# Mutations in a nanobody designed against an Alteromonas methyltransferase domain protein

The target is the methylated-DNA-[protein]-cysteine S-methyltransferase DNA binding domain-containing protein from Alteromonas.

Target sequence: MNWEDTLIKIQNDVPPGKVTTYKEIALWAFGNPMGTQAVTAMLKAAVSAEPTNALLTNRVIPESGKLADPNGQVSQLLDEGVPMHNGVVDMKRASIVRF

Starting nanobody, numbered sequentially along the chain: DVQLQESGGGSVQAGGSLTLSCTASGLVSGVGPMGWYRQAPGKERELIATIFSGGITLYKDSVQGRFIITRDNTGDNTKSTVTLQMNRLKPEDTAVYYCNTNARGSPRPTWGQGTRVTVSS

The two are predicted to dock like this:
């Protein structure tokens, strides 16, 4: 599974206003929800190859909802209407896509 | 309903500059990300620049340093104007340029009709 396939999945299934998690991507891509480090590396490679890929990768968040992404992730998710409190996604109210 | 009006396209010699403008209106809940896409003949539409309401920008590598996206958020957030300053234009920049935005919380972006940019060598 490469990052191009993952970006296509996000584009198709995770529209503006929704999010998914590294765990869900790991489960979908590798069949193993514990592969989140591999997902992190894959998404970083995508943004390194083309910075506008961040528009898609910004919709992938940790299970905690805590965001530390320097690519404008907080601003993007706020603009898209993702429920947040003090820069942390409200995981109980957010629309979280599972594959 | 969100409405977009694009302007500023035209023909220019290589090395020249153009400024595109896009005004979004009808934004009841505020404006989401605004972006510029382009489509060259026979190619897929591609994102070239986006700006978030907080002013943070993303640029496609091929336009980084040549194009500048800016946003005017004066007023009540039901109307927003985004400008794309295009400098040091190349024939490869020839395309129809589209503005888009989402109403906040909408899963589908609104697209403008496009404005043609032709860069001749």
């Amino acid at each position: 599974m490469n990052w191009e396939d993952t970006l296509i999945k996000i584009q198709n299934d995770v529209p503006p206003g929704k999010v998914t998690t590294y765990k869900e991507i790991a489960l979908w891509a590798f069949g193993n929800p514990m592969g989140t480090q591999a997902v992190t590396a894959m998404l970083k490679a995508a943004v390194s190859a083309e910075p506008t890929n961040a528009l898609l990768t910004n919709r992938v968040i940790p299970e905690s909802g805590k965001l530390a992404d320097p690519n404008g992730q907080v601003s993007q998710l706020l603009d898209e209407g993702v429920p947040m409190h003090n820069g942390v996604v409200d995981m109980k109210r957010a629309s979280i896509v599972r594959f | 309903d969100v409405q977009l009006q694009e302007s500023g396209g035209g023909s220019v010699q290589a090395g020249g500059s153009l400024t595109l403008s896009c005004t979004a209106s009808g934004l009841v809940s505020g404006v989401g990300p605004m972006g510029w896409y382009r489509q060259a003949p026979g190619k897929e539409r591609e994102l070239i620049a986006t700006i978030f309401s907080g002013g943070i920008t993303l640029y496609k590598d091929s336009v980084q340093g040549r194009f500048i996206i800016t946003r005017d958020n004066t007023g009540d957030n039901t109307k927003s104007t985004v400008t794309l300053q295009m400098n040091r234009l190349k024939p490869e920049d020839t395309a129809v340029y589209y503005c888009n935005t989402n109403a906040r919380g909408s899963p589908r972006p609104t697209w403008g009709q496009g404005t043609r940019v032709t860069v001749s060598s």

Every structure and outcome reported here is a computed prediction, not a measurement.

1. Would the variant with L58P, G105I and S106G be preferred over the parent sequence for engaging the target? No, the parent is predicted to bind far better. The binder's Leu58, in CDR2, rests against target Ala54, while in CDR3 Gly105 grazes target Glu80 and Ser106 has no stable partner. The variant cannot be placed reliably on the target. Proline may distort the CDR2 strand, but this trial cannot separate the three mutations.

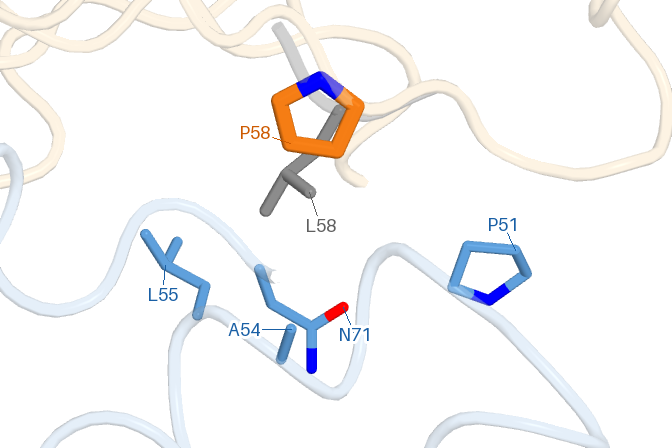
L58P overlaid on the parent's pose near target Pro51, Ala54, Leu55 and Asn71, with the old side chain gray, the new one orange and target residues blue. These views use one predicted model apiece and draw its polar contacts as dashes; the text follows the consensus of the predictions, so the two can differ.

2. True or false: S53H, Y59S and G105Y together would boost the binder's affinity for the target. False; predicted affinity goes down. In the parent, CDR2 Ser53 hydrogen-bonds to target Asp79 through both backbone and side chain. Binder Tyr59 only brushes target Glu50, Pro51 and Thr52, and Gly105 brushes Glu80. The variant's binding mode is uncertain. Losing the serine is a plausible cause, since a histidine ring would struggle to reproduce its short-range bond.

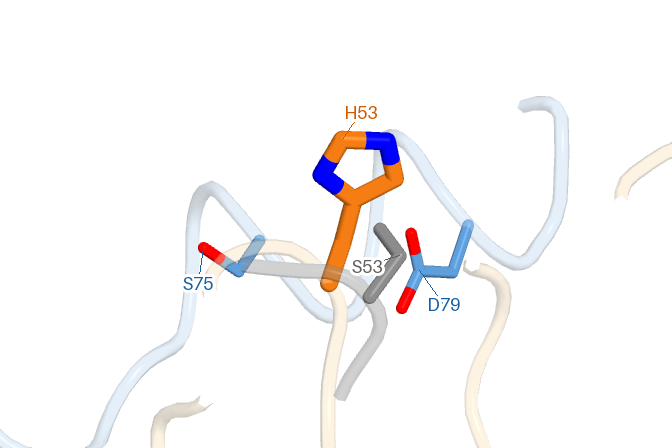
S53H overlaid on the parent's pose, with target Ser75 and Asp79.

3. Will S53Q and N102D let the binder engage the target more strongly? No, much less strongly, according to the prediction, and no dependable complex emerges. Glutamine can donate hydrogen bonds but may be too long to serve target Asp79 as binder Ser53 does. In CDR3, Asn102 lies against target Pro16, and aspartate would bring a negative charge near target Glu80. Either mutation could be responsible.

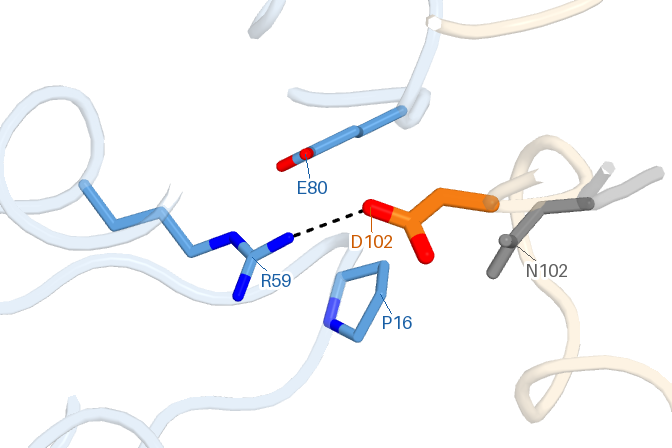
N102D, with target Pro16, Arg59 and Glu80.

4. Does combining F52M, S106R and P107G improve this binder's affinity for the target? No, modelled affinity drops. CDR2 Phe52 covers target Leu55, Gly72, Ser75 and Gln76, whereas methionine keeps only Gly72 and Gln76. Binder Arg106 finds no steady partner, and Gly107 gives up proline's light touch on target Pro16. Elsewhere, binder Thr50 and Leu58 meet target Leu55, Leu58 leaves Ala54, and binder Arg104 reaches Glu80. These shifts may not compensate for the ring's broad surface, though F52M is not tested alone.

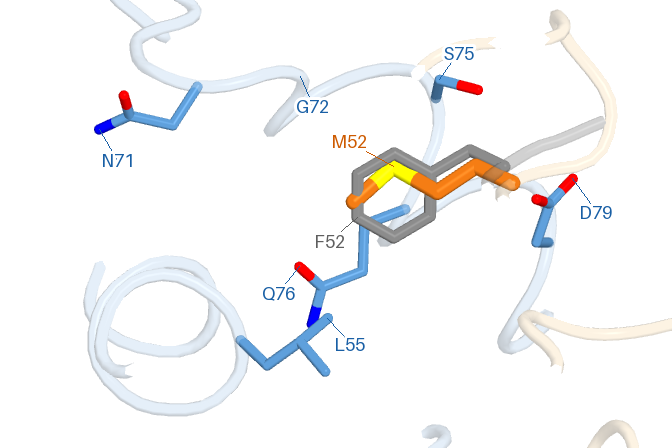
F52M, with target Leu55, Gly72, Ser75 and Gln76.

5. Would the variant with G32S, S53Y and R104P be preferred over the parent sequence? No, the prediction strongly favors the parent and leaves the variant's position unresolved. CDR1 Gly32 skims target Asp79 and CDR2 Ser53 bonds to it, so larger residues could crowd that acid. Proline also removes the side chain with which CDR3 Arg104 leans on target Gly81, along with a positive charge near an acidic surface.

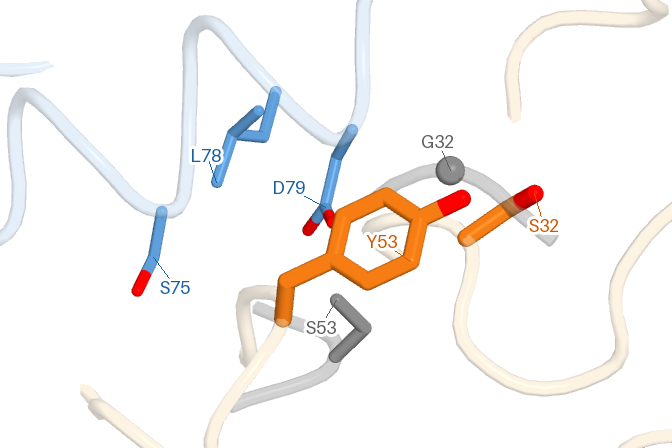
S53Y and G32S overlaid on the parent's pose, with target Ser75, Leu78 and Asp79.

6. True or false: G30R, P33A and R104W would boost affinity. False; computed affinity falls sharply, with no trustworthy placement on the target. In the parent's CDR1, Gly30 makes no lasting contact and Pro33 sits against target Asp79. Alanine offers that acid less surface and no side-chain hydrogen bond, while tryptophan replaces binder Arg104, beside target Gly81, with an uncharged, bulky ring. Their separate effects are unknown.

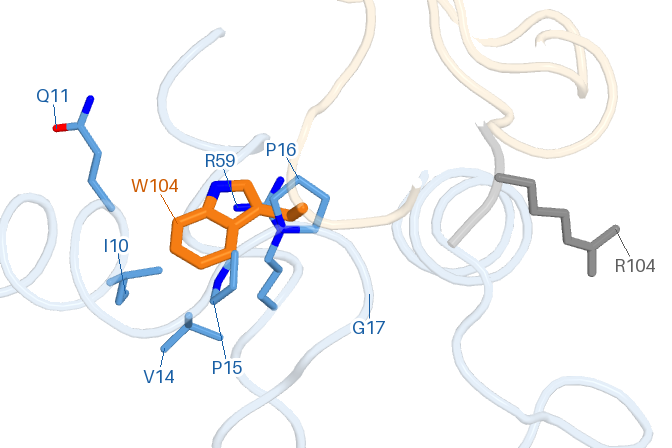
R104W overlaid on the parent's pose, with target residues including Pro15, Pro16, Gly17 and Arg59.

7. Will S53W and P107Y let the binder engage the target more strongly? No, it is predicted to engage less strongly, and its orientation is uncertain. Binder Pro107 has only a marginal contact with target Pro16, whereas Ser53 is hydrogen-bonded to target Asp79. Exchanging that small hydroxyl side chain for tryptophan seems the likelier problem, although the tyrosine may contribute.

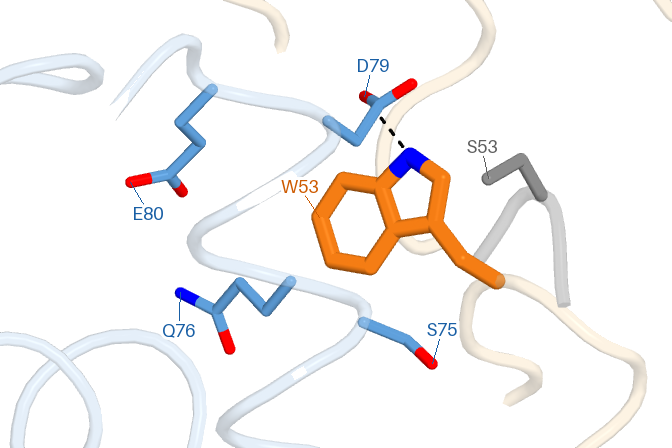
S53W, with target Ser75, Gln76, Asp79 and Glu80.

8. Does N102I improve the binder's affinity for the target? No, predicted affinity drops steeply. Binder Asn102 touches target Pro16, a nonpolar neighbor that might be expected to suit isoleucine, yet the variant has no well-defined bound position. The mutation is unfavorable by itself in this parent, and the contacts do not show why.

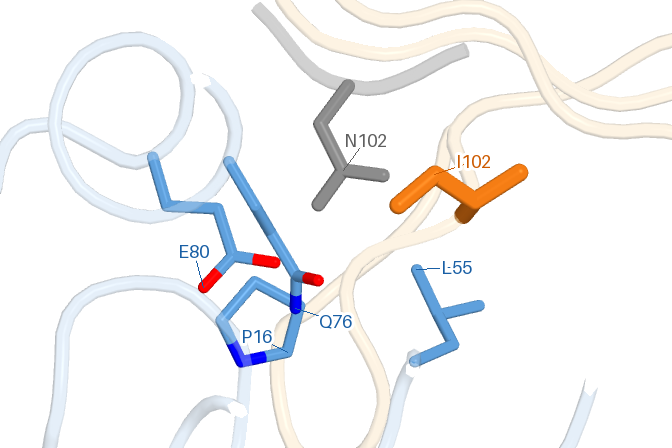
N102I overlaid on the parent's pose, with target Pro16, Leu55, Gln76 and Glu80.

9. Would the S106R variant be preferred over the parent sequence? No, the parent is expected to bind better. Binder Ser106 has no consistent contact to lose, but with arginine there the complex is no longer predicted reliably. The contacts leave this unexplained. Adding positive charge to CDR3 is evidently not enough, even with acidic target residues nearby.

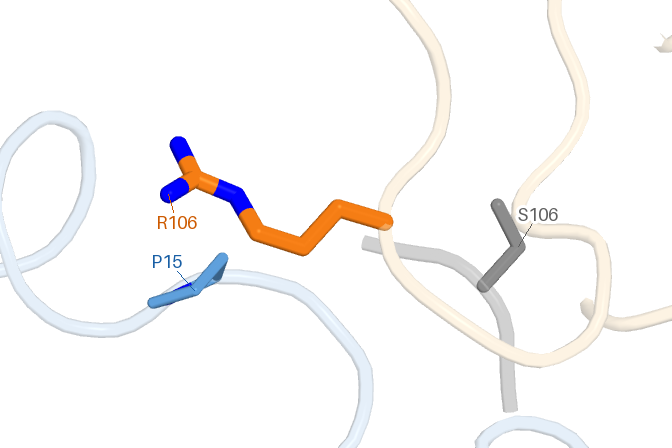
S106R, with target Pro15.

10. True or false: V31I and P109S would boost affinity. True, predicted affinity goes up. Neither binder position, 31 in CDR1 or 109 in CDR3, makes steady contact before or after. Elsewhere, binder Arg104 comes to rest against target Asp79, and Phe52 loses its contact with target Gly72. The benefit is presumably indirect, perhaps through the way the loops settle, and cannot be assigned to either mutation. Both enter the parent sequence.

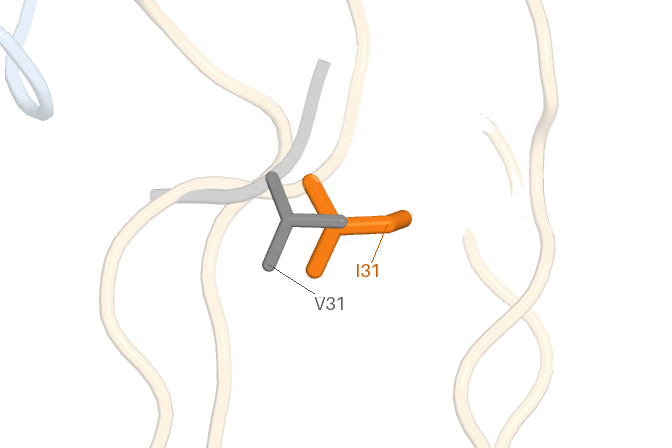
V31I, with no target residue close enough to be drawn.

11. Will P33T let the binder engage the target more strongly? Yes, far more strongly in the prediction. Binder Pro33 can only lie against target Asp79, since proline has neither a backbone NH nor a polar side chain. Threonine supplies both and hydrogen-bonds to Asp79 with each. Binder Asn102 and the backbone of Ser106 also gain bonds to the Asp79 backbone, and Phe52 regains target Gly72. Satisfying this acid with donors probably explains the gain, and P33T is carried forward.

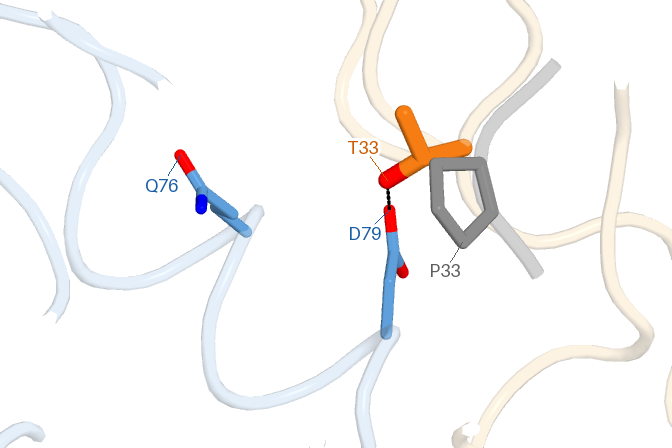
P33T, with target Gln76 and Asp79.

12. Does combining G54S, N102I and P107G improve affinity? Yes, modelled affinity improves. In CDR2, Ser54 turns glycine's faint contact with target Ser75 into a hydrogen bond. Binder Ile102 trades asparagine's bond to the Asp79 backbone for contact with target Pro16 and Glu80, while Gly107 only skims those two, where proline pressed on Pro16. Binder Arg104 gains a salt bridge to Asp79, although Gly105 and Ser106 lose their backbone bonds to it.

N102I alone was harmful in trial 8, so its effect appears to depend on the surrounding sequence, or is outweighed here by its companions. All three mutations join the parent sequence.

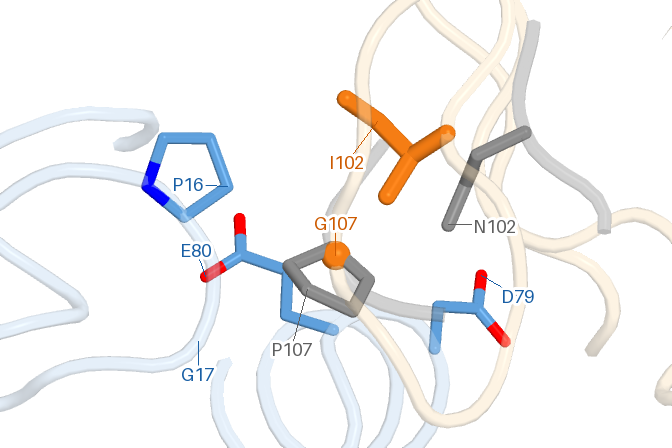
N102I and P107G, with target Pro16, Gly17, Asp79 and Glu80.

13. Would the S106G variant be preferred over the parent sequence? No, the parent is predicted to bind much better. Binder Ser106 just grazes target Glu80, and glycine forms a backbone hydrogen bond with it. Binder Gly105 also bonds to the Asp79 backbone, and Lys60 gains contact with target Glu50. However, binder Thr33 loses its backbone bond to Asp79, and Ile102 leaves Glu80. A run of three glycines may let CDR3 rearrange at the expense of more valuable contacts.

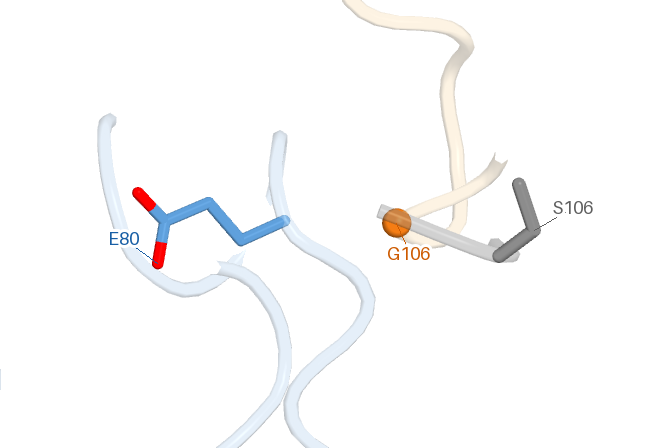
S106G, with target Glu80.

14. True or false: G32A and S53F would boost affinity. False; expected affinity goes down a long way, and the variant has no credible docked position. Binder Gly32 and Ser53 both border target Asp79. Alanine adds a methyl group there, and phenylalanine replaces a bonding hydroxyl with a large nonpolar ring. Either could disturb the donors gathered around the acid.

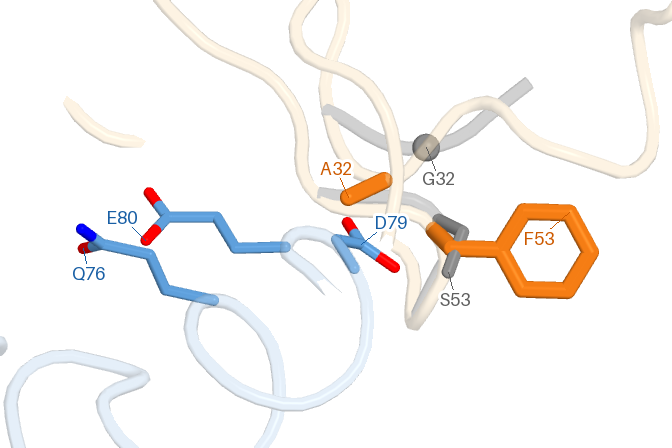
G32A and S53F overlaid on the parent's pose, with target Gln76, Asp79 and Glu80.

15. Will G32N, I102S and G105S let the binder engage the target more strongly? No, predicted engagement is much weaker, and the bound arrangement is unresolved. Serine has less surface than binder Ile102 to offer target Pro16 and Glu80. Binder Gly32 passes close to target Asp79, and Gly105 to Asp79, Glu80 and Gly81, so these positions may have little room for side chains. None of these explanations is tested separately.

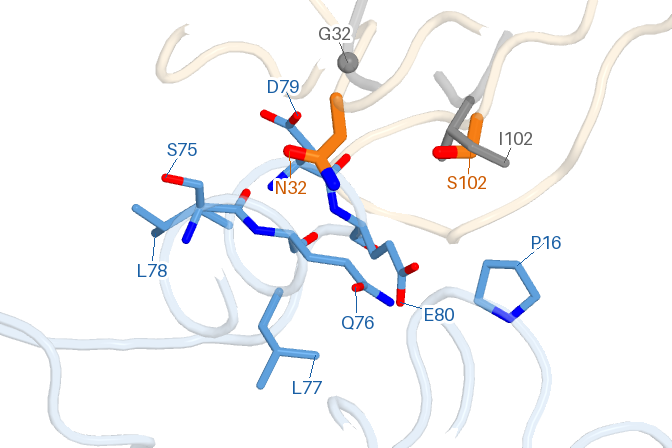
G32N and I102S overlaid on the parent's pose, with target residues including Pro16, Asp79 and Glu80.

16. Does F52L improve the binder's affinity? No, computed affinity drops. Leucine keeps binder Phe52's contacts with target Gly72, Ser75 and Gln76 but, like methionine earlier, misses target Leu55. In the framework, Lys60 gains contact with target Glu50, while Asp61 touches target Pro51 and comes unfavorably close to the like charge of Glu50. This single mutation suggests that the phenyl ring's shape and reach matter beyond its hydrophobicity.

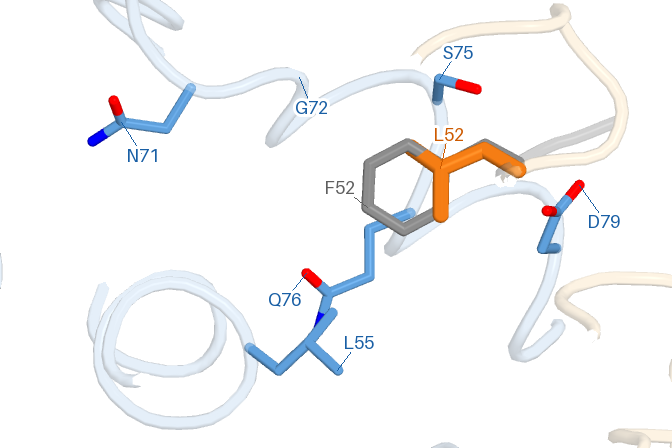
F52L, with target Leu55, Gly72, Ser75 and Gln76.

17. Would the variant with F52W, G105E and G107N be preferred over the parent sequence? No, the parent is predicted to bind far better. Binder Trp52 keeps target Gly72, Ser75 and Gln76, but loses Leu55 and reaches Asp79. Glu105 loses glycine's light contacts with target Asp79, Glu80 and Gly81, possibly through charge repulsion. Asn107 firms up the contact with target Pro16 and bonds to the Glu80 backbone.

Binder Leu58 gains target Pro51 and Thr52, and Asp61 gains Pro51, but Ile56 leaves target Gly72 and Thr33 no longer hydrogen-bonds to Asp79. That last loss may matter most, whichever mutation causes it.

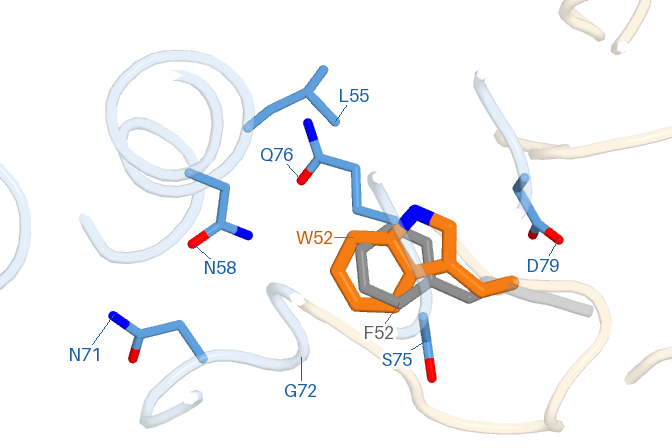
F52W, with target Leu55, Gly72, Ser75, Gln76 and Asp79.

The best design overall comes from trial 12 and carries V31I, P33T, G54S, N102I, P107G and P109S. It is predicted to bind far better than the starting nanobody, with a confidently modelled interface.

Final sequence: DVQLQESGGGSVQAGGSLTLSCTASGLVSGIGTMGWYRQAPGKERELIATIFSSGITLYKDSVQGRFIITRDNTGDNTKSTVTLQMNRLKPEDTAVYYCNTIARGSGRSTWGQGTRVTVSS

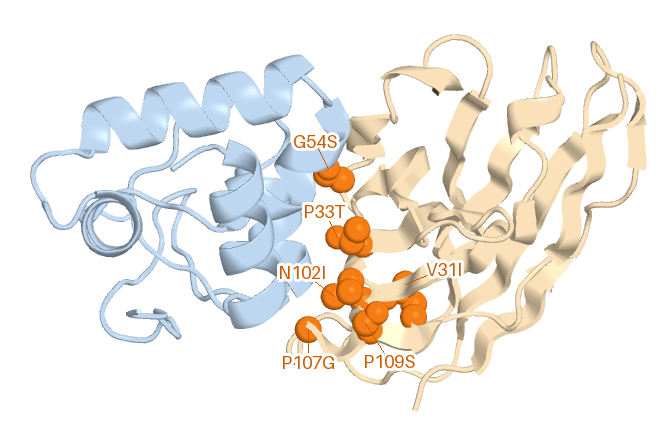
The final complex, with the target pale blue, the binder pale orange and side chains that differ from the start shown as orange spheres.

The predictions favor a binder that surrounds target Asp79 with small hydrogen-bond donors and a positive charge, supplied here by Thr33, Ser53 and Arg104. At binder position 52 they favor phenylalanine, the only residue tried that spans target Leu55, Gly72, Ser75 and Gln76. The best design also has a small hydroxyl at 54 for target Ser75 and, in this sequence context, isoleucine at 102 against target Pro16 and Glu80. Binder Leu47 adds nonpolar contact with target Thr52 and Leu55, as Ile56 does with Gly72, while Lys60 and the Asp61 backbone hold target Glu50. Those last four binder positions were never varied.

The predictions argue against larger residues at binder position 53 and against replacing Gly32, Arg104 or Gly105, although all of these were changed only alongside other mutations. Single mutations count against leucine at 52 and against arginine or glycine at 106. Above all, they favor preserving the hydrogen bonds from Thr33 and Ser53 to Asp79, since variants that gave up Thr33's backbone bond fared far worse despite new contacts elsewhere.